Client: How does a binder grip a surface that mixes greasy side chains with polar groups and exposed backbone, all costly to strip of water? My target is a DUF4397 domain-containing protein from Lachnospiraceae.

Target: MYPVWGAGGLTSLPTDDTITLQPGYVYAVSYVFLATPEPGNYFQILPFMNGTPRLLYSFTGNAANGRNAAASAFFLTNEALYEPVDLSFSLTYPDTVRNIDISGAVSIYPAAIAVSEEFF

Starting minibinder: SIELDVDLDADLDLDYEVEVKQFGDDYLINVVVKDEDGNKKLLITIYVYYEDGKYKIEVRTMKALADALGVEEVEVELDGDNKVEIKIR

Predicted starting complex, target first:
Amino acid sequence: MYPVWGAGGLTSLPTDDTITLQPGYVYAVSYVFLATPEPGNYFQILPFMNGTPRLLYSFTGNAANGRNAAASAFFLTNEALYEPVDLSFSLTYPDTVRNIDISGAVSIYPAAIAVSEEFF
Amino acid sequence: SIELDVDLDADLDLDYEVEVKQFGDDYLINVVVKDEDGNKKLLITIYVYYEDGKYKIEVRTMKALADALGVEEVEVELDGDNKVEIKIR
Repeated sequence: MYPVWGAGGLTSLPTDDTITLQPGYVYAVSYVFLATPEPGNYFQILPFMNGTPRLLYSFTGNAANGRNAAASAFFLTNEALYEPVDLSFSLTYPDTVRNIDISGAVSIYPAAIAVSEEFF
Repeated sequence: SIELDVDLDADLDLDYEVEVKQFGDDYLINVVVKDEDGNKKLLITIYVYYEDGKYKIEVRTMKALADALGVEEVEVELDGDNKVEIKIR
């Protein structure tokens, strides 16, 4: 189980775990985050690769007051085929959320090996 | 600073709000709609950043919510270096 982040606003915590994807692979990335915003509201997961967000992989949860909700995704990325990629996740939610209890996990594995053009 | 211009189709009766957060030198702009209880739901996310000598944007619309609200089209354009135009139809 990977670390869980919580932040009031749009910035990641200073101790955010950054996962470096070594070059040479297509990676499969799966995340699930469960959160209980108080009062009930949306929350948003923002994946970043090398400091730039990937909005296509950014999902939200919408929690009714007193309830949790999930935000999850599964995707493949070839961005680390030829150079390392620093992957991180930020949590955002409206300023009216006074407290958010969040937990989750990120699973990452190489799904394919980069094919050298010299080999083919 | 970022200047915002939202052009909402007159036929759409949306109780919307725009939330702007600064992310280092970048901006995250979230267009949210409020339900009858005042709860906010995210409709559009816009990220504004500077790369290769110019400002760029990335945009995502939450399609299920947009469909439920009768929103057929979202256009987001960056005008110059500091103005984001958002058209919701």

Consultant: It has to cover the greasy parts while replacing water's hydrogen bonds. Every structure and binding outcome here is a model's prediction, not a measurement. We compare each mutant with the incumbent, the best design so far.

Client: Does F23H with N30T weaken or strengthen binding?

Consultant: It is predicted to weaken it greatly. Binder Phe23 packs against target Leu10 and Phe48, and binder Asn30 hydrogen-bonds to target Tyr42 and Gln44. The mutant has no reliable pose, so neither edit can be singled out.

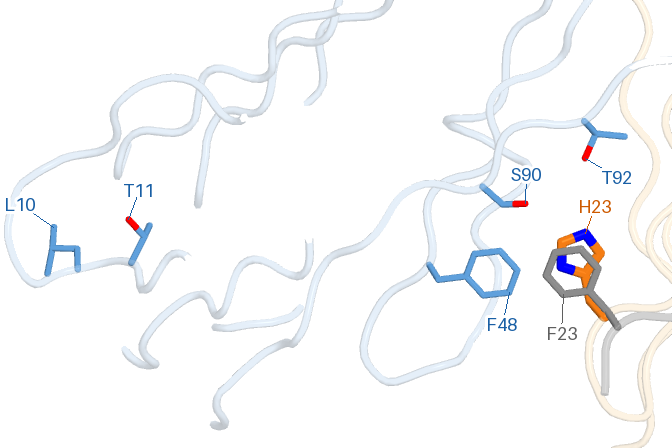
F23H near target Leu10 and Phe48, with the old side chain gray, the new orange and target residues blue. These views use one predicted model apiece and draw its polar contacts as dashes; a bond that most other predictions lack is treated as absent in the text.

Client: I'm considering ordering K21A with F23Y. Better or worse?

Consultant: About the same, by prediction. Binder Ala21 cannot keep lysine's salt bridge to target Asp95, while binder Tyr23, in a shifted pose, hydrogen-bonds to target Ser12 and Thr92. Gain and loss may cancel.

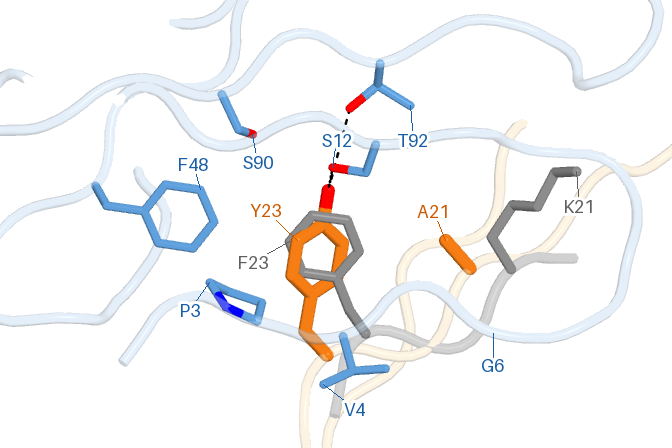
F23Y and K21A with target Ser12, Phe48 and Thr92.

Client: Could L42Y with R60Y weaken the interaction?

Consultant: Yes, severely, the model suggests. Binder Leu42 rests on target Tyr42, Gln44 and Thr60, and binder Arg60 hydrogen-bonds to the backbone of target Leu55, Leu56 and Ser58. No trustworthy pose emerges with the tyrosines.

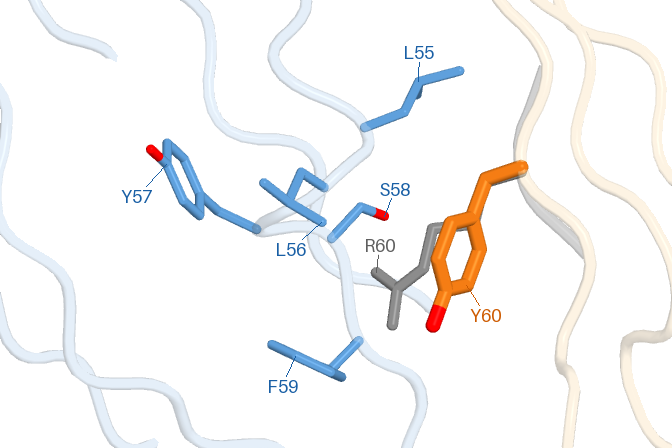
R60Y beside target Leu55 through Phe59.

Client: Which binds more tightly, N39D with Y47H or the incumbent?

Consultant: The incumbent, as modelled. Binder Asp39 loses asparagine's faint touch on target Gly40, though binder His47 still meets target Pro53. The pose shifts, breaking the salt bridge and bringing binder Glu19 near target Asp95, where like charges may repel.

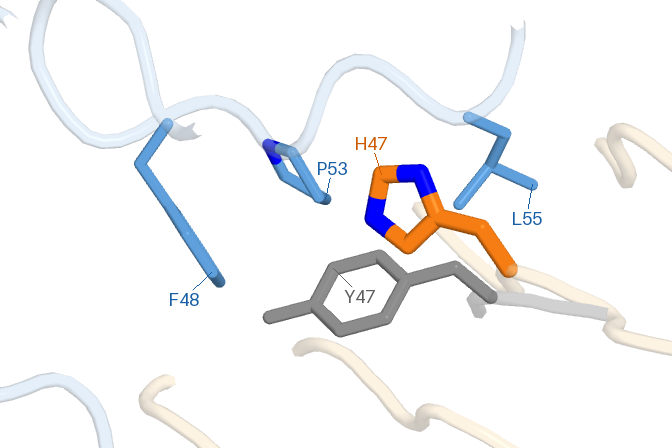
Y47H with target Phe48, Pro53 and Leu55.

Client: Can L28V with R60V out-bind the incumbent?

Consultant: No, it is predicted to fall short, with no dependable pose. Binder Leu28 packs on target Leu46, and valine has less reach. At binder position 60, valine also lacks arginine's side-chain hydrogen-bond donors.

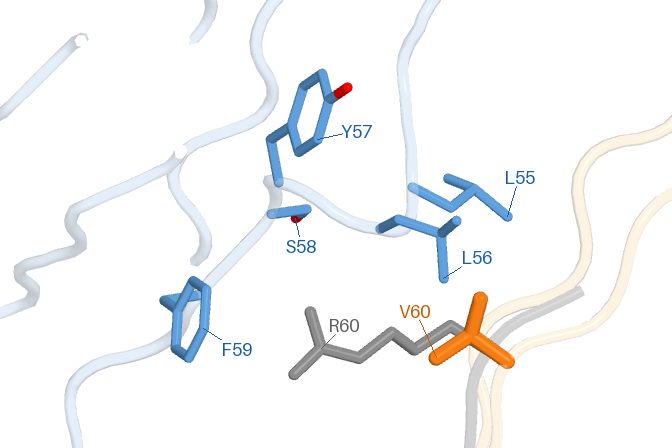
R60V beside target Leu55 through Phe59.

Client: Does L28I with V32A weaken or strengthen the association?

Consultant: Neither, in the prediction. Binder Ile28 and Ala32 keep their predecessors' partners, target Leu46 and Tyr42. The pose shifts, and binder Lys40 replaces Lys21 in the salt bridge to target Asp95.

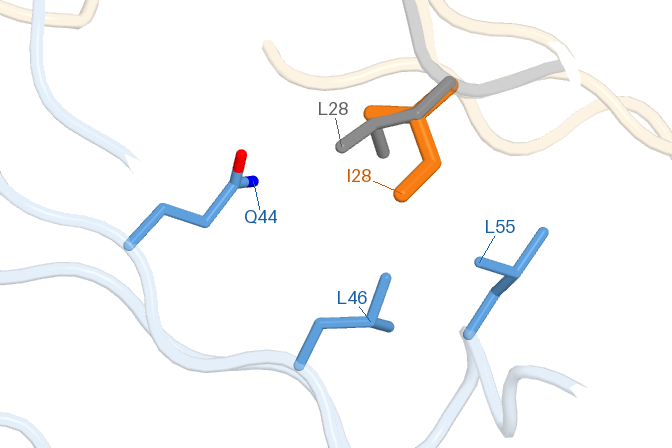
L28I with target Gln44, Leu46 and Leu55, the old binder laid onto the new pose.

Client: Would F23Y with T45L be a better or worse order?

Consultant: Far better in predicted binding, and it becomes the incumbent. The pose shifts, moving binder residue 23 from target Leu10 and Phe48 onto Leu46, Pro53 and Leu55, a nonpolar patch suited to a ring. Binder Leu45 gives up threonine's hydrogen bond to target Gln44 and only grazes the surface. Binder Asn39 gains a hydrogen bond to target Asn41, and binder Lys21 loses its salt bridge. F23Y only tied alongside K21A, so the credit goes to this pair.

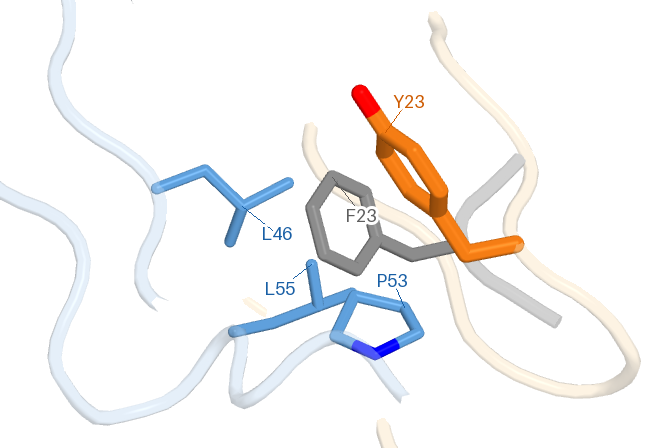
F23Y with target Leu46, Pro53 and Leu55, the old binder laid onto the new pose.

Client: Could Y27F with R60K weaken that interaction?

Consultant: Yes, a large drop is expected. Binder Phe27 loses tyrosine's slight contact with target Leu55. Binder Lys60 bonds to the backbone of target Ser58, whereas arginine bonds to Leu56 and packs on Phe59. The pose shifts too, pulling binder Tyr23 off target Leu46 and Pro53, which may explain the drop's size.

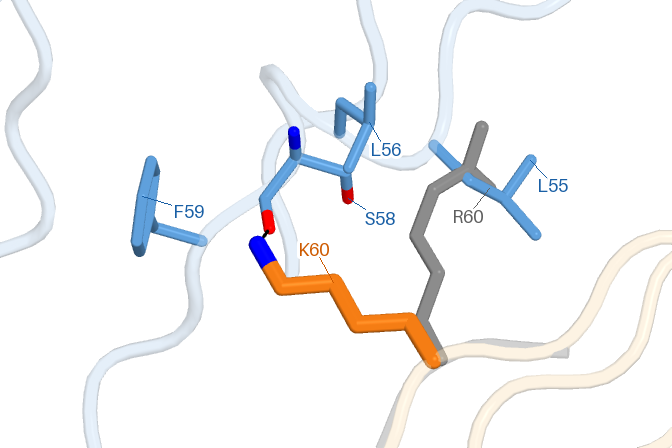
R60K with target Leu55, Leu56, Ser58 and Phe59, the old binder laid onto the new pose.

Client: Compare G38V plus K40S with the incumbent. Which is tighter?

Consultant: The incumbent, by a wide predicted margin; the mutant finds no convincing pose. Binder Lys40 packs on target Tyr42 and Pro94 while its backbone bonds to target Asn41 and Tyr42. Serine lacks that long side chain, and valine may strain the backbone at binder Gly38, which just brushes target Thr96.

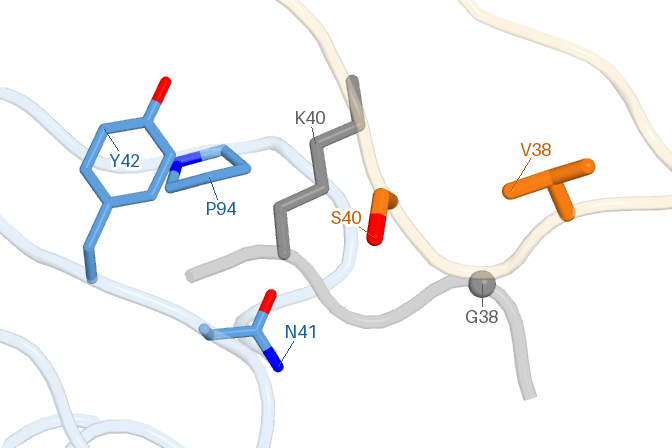
K40S and G38V with target Asn41, Tyr42 and Pro94.

Client: Can E19D with R60Q beat the incumbent?

Consultant: No, its computed binding is weaker. Binder Glu19 hydrogen-bonds to target Tyr42, but Asp19, one carbon shorter, makes no lasting contact. Binder Gln60 bonds to the backbone of target Leu55 and Ser58, yet loses arginine's packing on Phe59. Reach may matter at both positions.

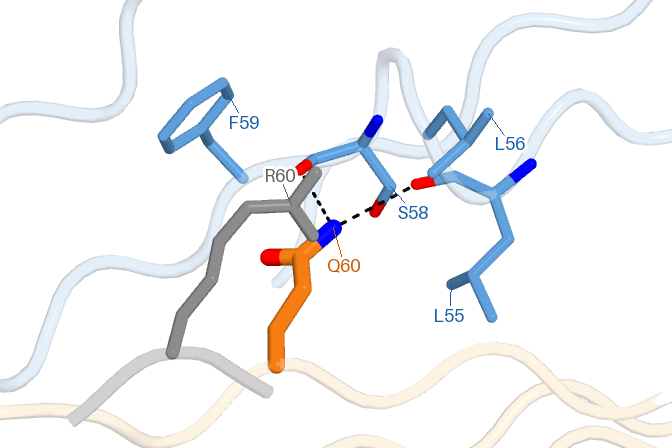
R60Q with target Leu55, Leu56, Ser58 and Phe59.

Client: Does V32W with K40V strengthen or weaken binding?

Consultant: It should weaken it sharply, and the predicted pose is unreliable. Binder Val32 and Lys40 both lean on target Tyr42. Tryptophan may crowd that ring, while valine may be too short to replace lysine.

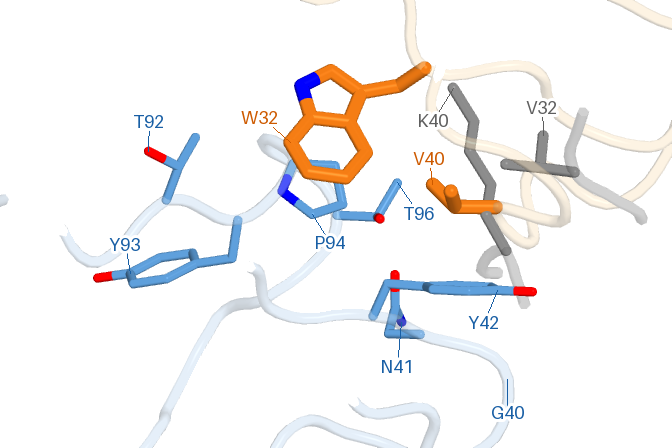
K40V and V32W around target Asn41, Tyr42 and Pro94.

Client: If I order K40E with L45E, is binding better or worse?

Consultant: Much worse, by prediction, with no credible pose. Binder Lys40's place against target Tyr42 and Pro94 goes to an acid, as does binder Leu45's near target Gln44 and Ser58. Burying carboxylates there could be costly.

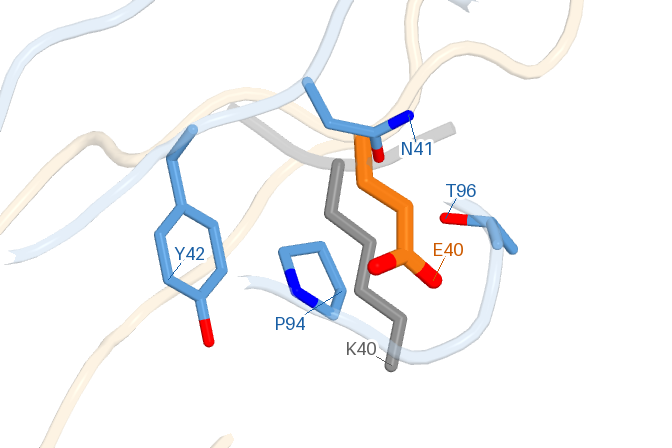
K40E with target Asn41, Tyr42 and Pro94, the mutant laid onto the earlier pose.

Client: Could L42F with L45P weaken the association?

Consultant: Yes, heavily, the model says, and it cannot place the mutant reliably. Binder Leu42 fits against target Tyr42 and Thr60, its backbone bonding to Asn62. A ring may not fit there, and proline at 45 probably disrupts that same binder strand.

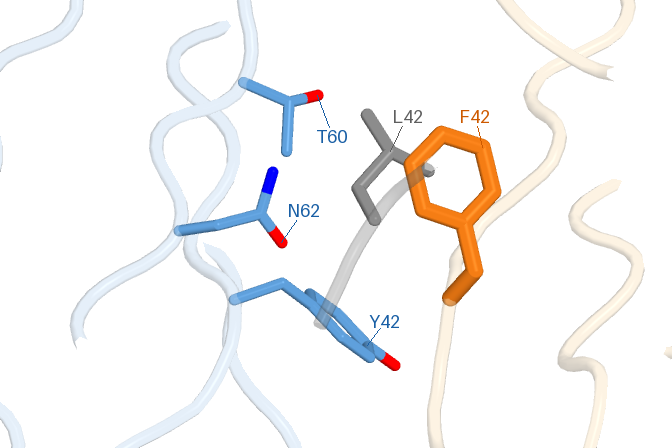
L42F with target Tyr42, Thr60 and Asn62.

Client: Which holds more tightly, K41A with L42T or the incumbent?

Consultant: The incumbent is predicted to, by far; the mutant's pose is uncertain. Binder Lys41 bonds to target Gly40's backbone and lies against Asn41 and Asn62. Alanine cannot offer that bond, and threonine supplies less nonpolar surface than binder Leu42.

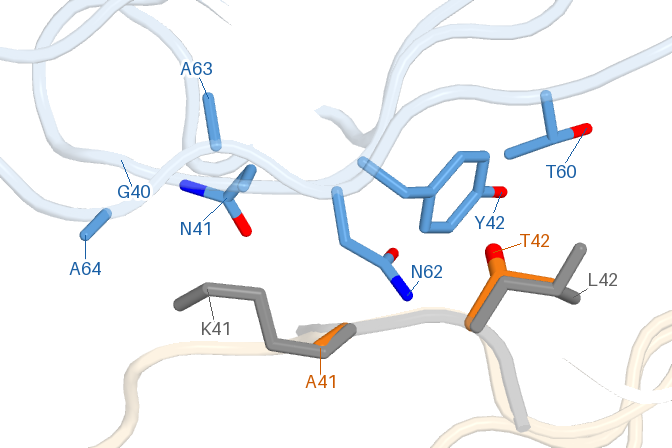
K41A and L42T with target Gly40, Asn41, Tyr42, Thr60 and Asn62, the mutant laid onto the earlier pose.

Client: Can Y23F with L45F out-bind the incumbent?

Consultant: No, it falls far short in the model. Binder Phe23 leaves tyrosine's patch for target Phe48, Ser90 and Thr92. Binder Phe45 packs on target Leu55 and Ser58, more than leucine manages, but binder Lys41 loses its bond to target Gly40.

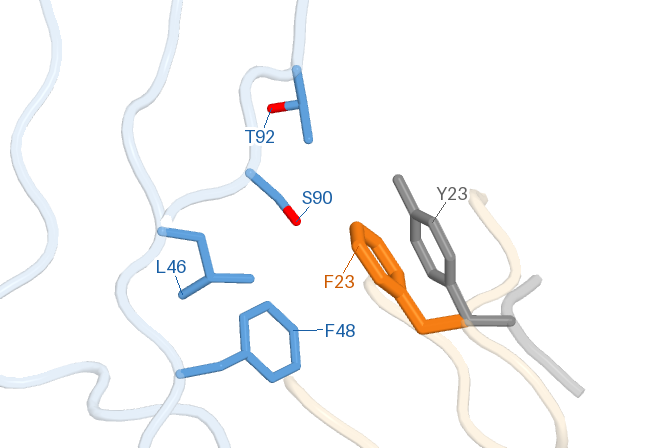
Y23F with target Leu46, Phe48, Ser90 and Thr92, the old binder laid onto the new pose.

Client: Does L28V with R60K weaken or strengthen binding?

Consultant: It is expected to weaken it. Binder Val28 packs on target Leu55, which leucine only skims. Binder Lys60 bonds to the backbone of target Leu56 and Ser58 but misses Phe59, suggesting that arginine offers more than charge and hydrogen bonds.

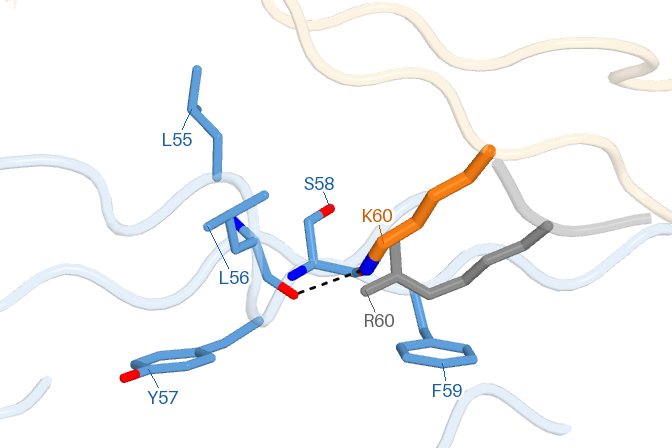
R60K beside target Leu55 through Phe59.

Client: As an order, is Y23F with K41Y better or worse?

Consultant: Worse; predicted binding drops. The pose shifts, and binder Phe23 again settles on target Phe48. Binder Tyr41 keeps lysine's contact with target Asn62 but not its bond to Gly40, and binder Asn39 lets go of target Asn41. Position 23's hydroxyl may help favor the incumbent's arrangement, though no mutant isolates it.

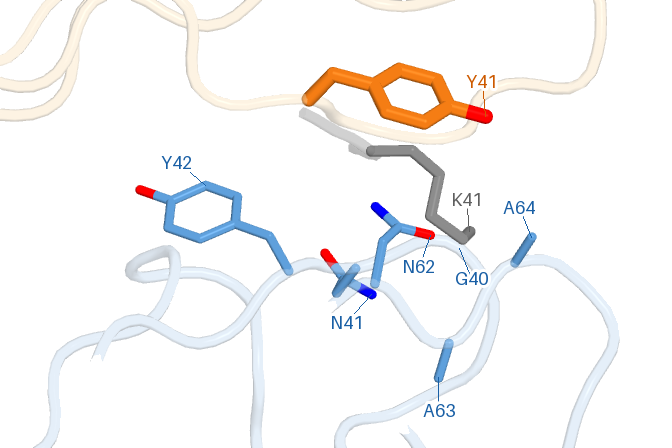
K41Y with target Gly40, Asn41 and Asn62.

Client: Could L45T with Y47F weaken the interaction?

Consultant: Unlikely; it is predicted to strengthen it, making this the incumbent. Binder Thr45 restores the hydrogen bond to target Gln44 that leucine cannot make. Binder Phe47 spreads across target Leu55, Leu56 and Ser58, where tyrosine packs only on Leu55. Either or both may help, and Leu45 is evidently dispensable.

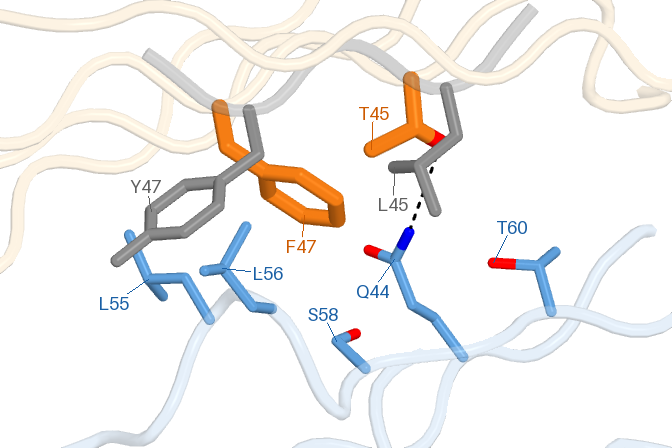
Y47F and L45T with target Gln44, Leu55, Leu56 and Ser58.

Client: Which binds more tightly, V32P with K40L or this incumbent?

Consultant: The incumbent, by a large computed margin. Binder Pro32 and Leu40 still touch target Tyr42, but position 40 loses its backbone bonds and its contact with target Pro94. The pose shifts, taking binder Tyr23 off its patch. Proline may distort the binder's strand.

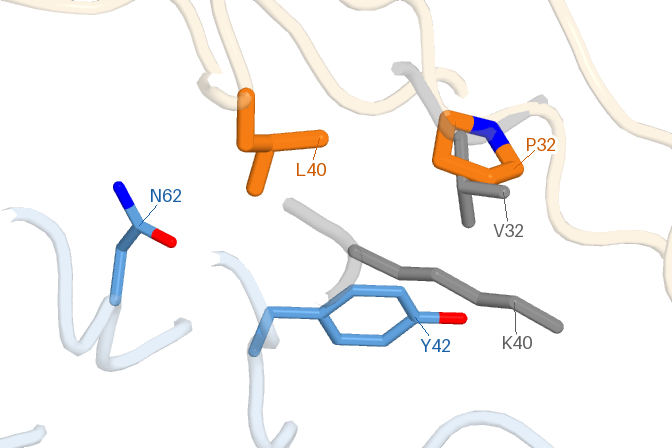
K40L and V32P with target Tyr42 and Asn62, the old binder laid onto the new pose.

Client: Which design comes out best overall?

Consultant: The one carrying F23Y and Y47F, with Thr45 restored. It has a confidently modelled interface and far better predicted binding than the start.

Final binder: SIELDVDLDADLDLDYEVEVKQYGDDYLINVVVKDEDGNKKLLITIFVYYEDGKYKIEVRTMKALADALGVEEVEVELDGDNKVEIKIR

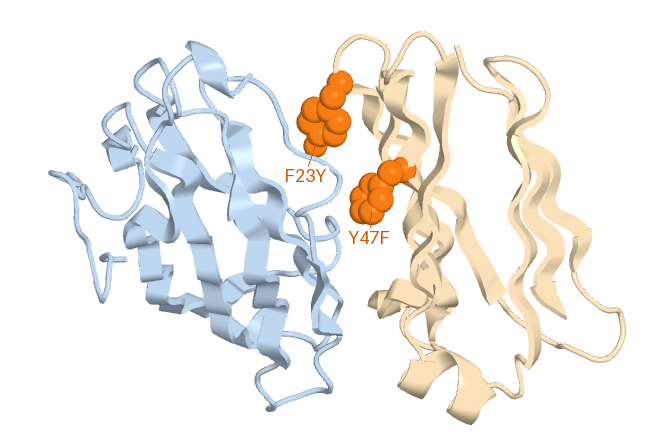
The final complex, target pale blue and binder pale orange, with side chains that differ from the start as orange spheres.

Client: So what does this target want?

Consultant: The predictions favor rings on its nonpolar patch: binder Tyr23 on target Leu46, Pro53 and Leu55, and binder Phe47 on target Leu55, Leu56 and Ser58. Target Gln44 takes hydrogen bonds from small polar side chains, binder Asn30 and Thr45.

Around target Tyr42, they favor the reach of binder Glu19, a small residue at 32 and leucine at 42. Binder Asn39, Lys40 and Lys41 hold the target's Pro39 to Asn41 loop through packing and hydrogen bonds. Binder Arg60 combines bonds to the target's backbone with packing on its Phe59.

They disfavor replacing binder Lys40, Lys41, Leu42 or Arg60, putting proline in the contacting strands, and returning position 23 to phenylalanine. Because every mutant pairs two edits, these preferences for individual positions remain inferences.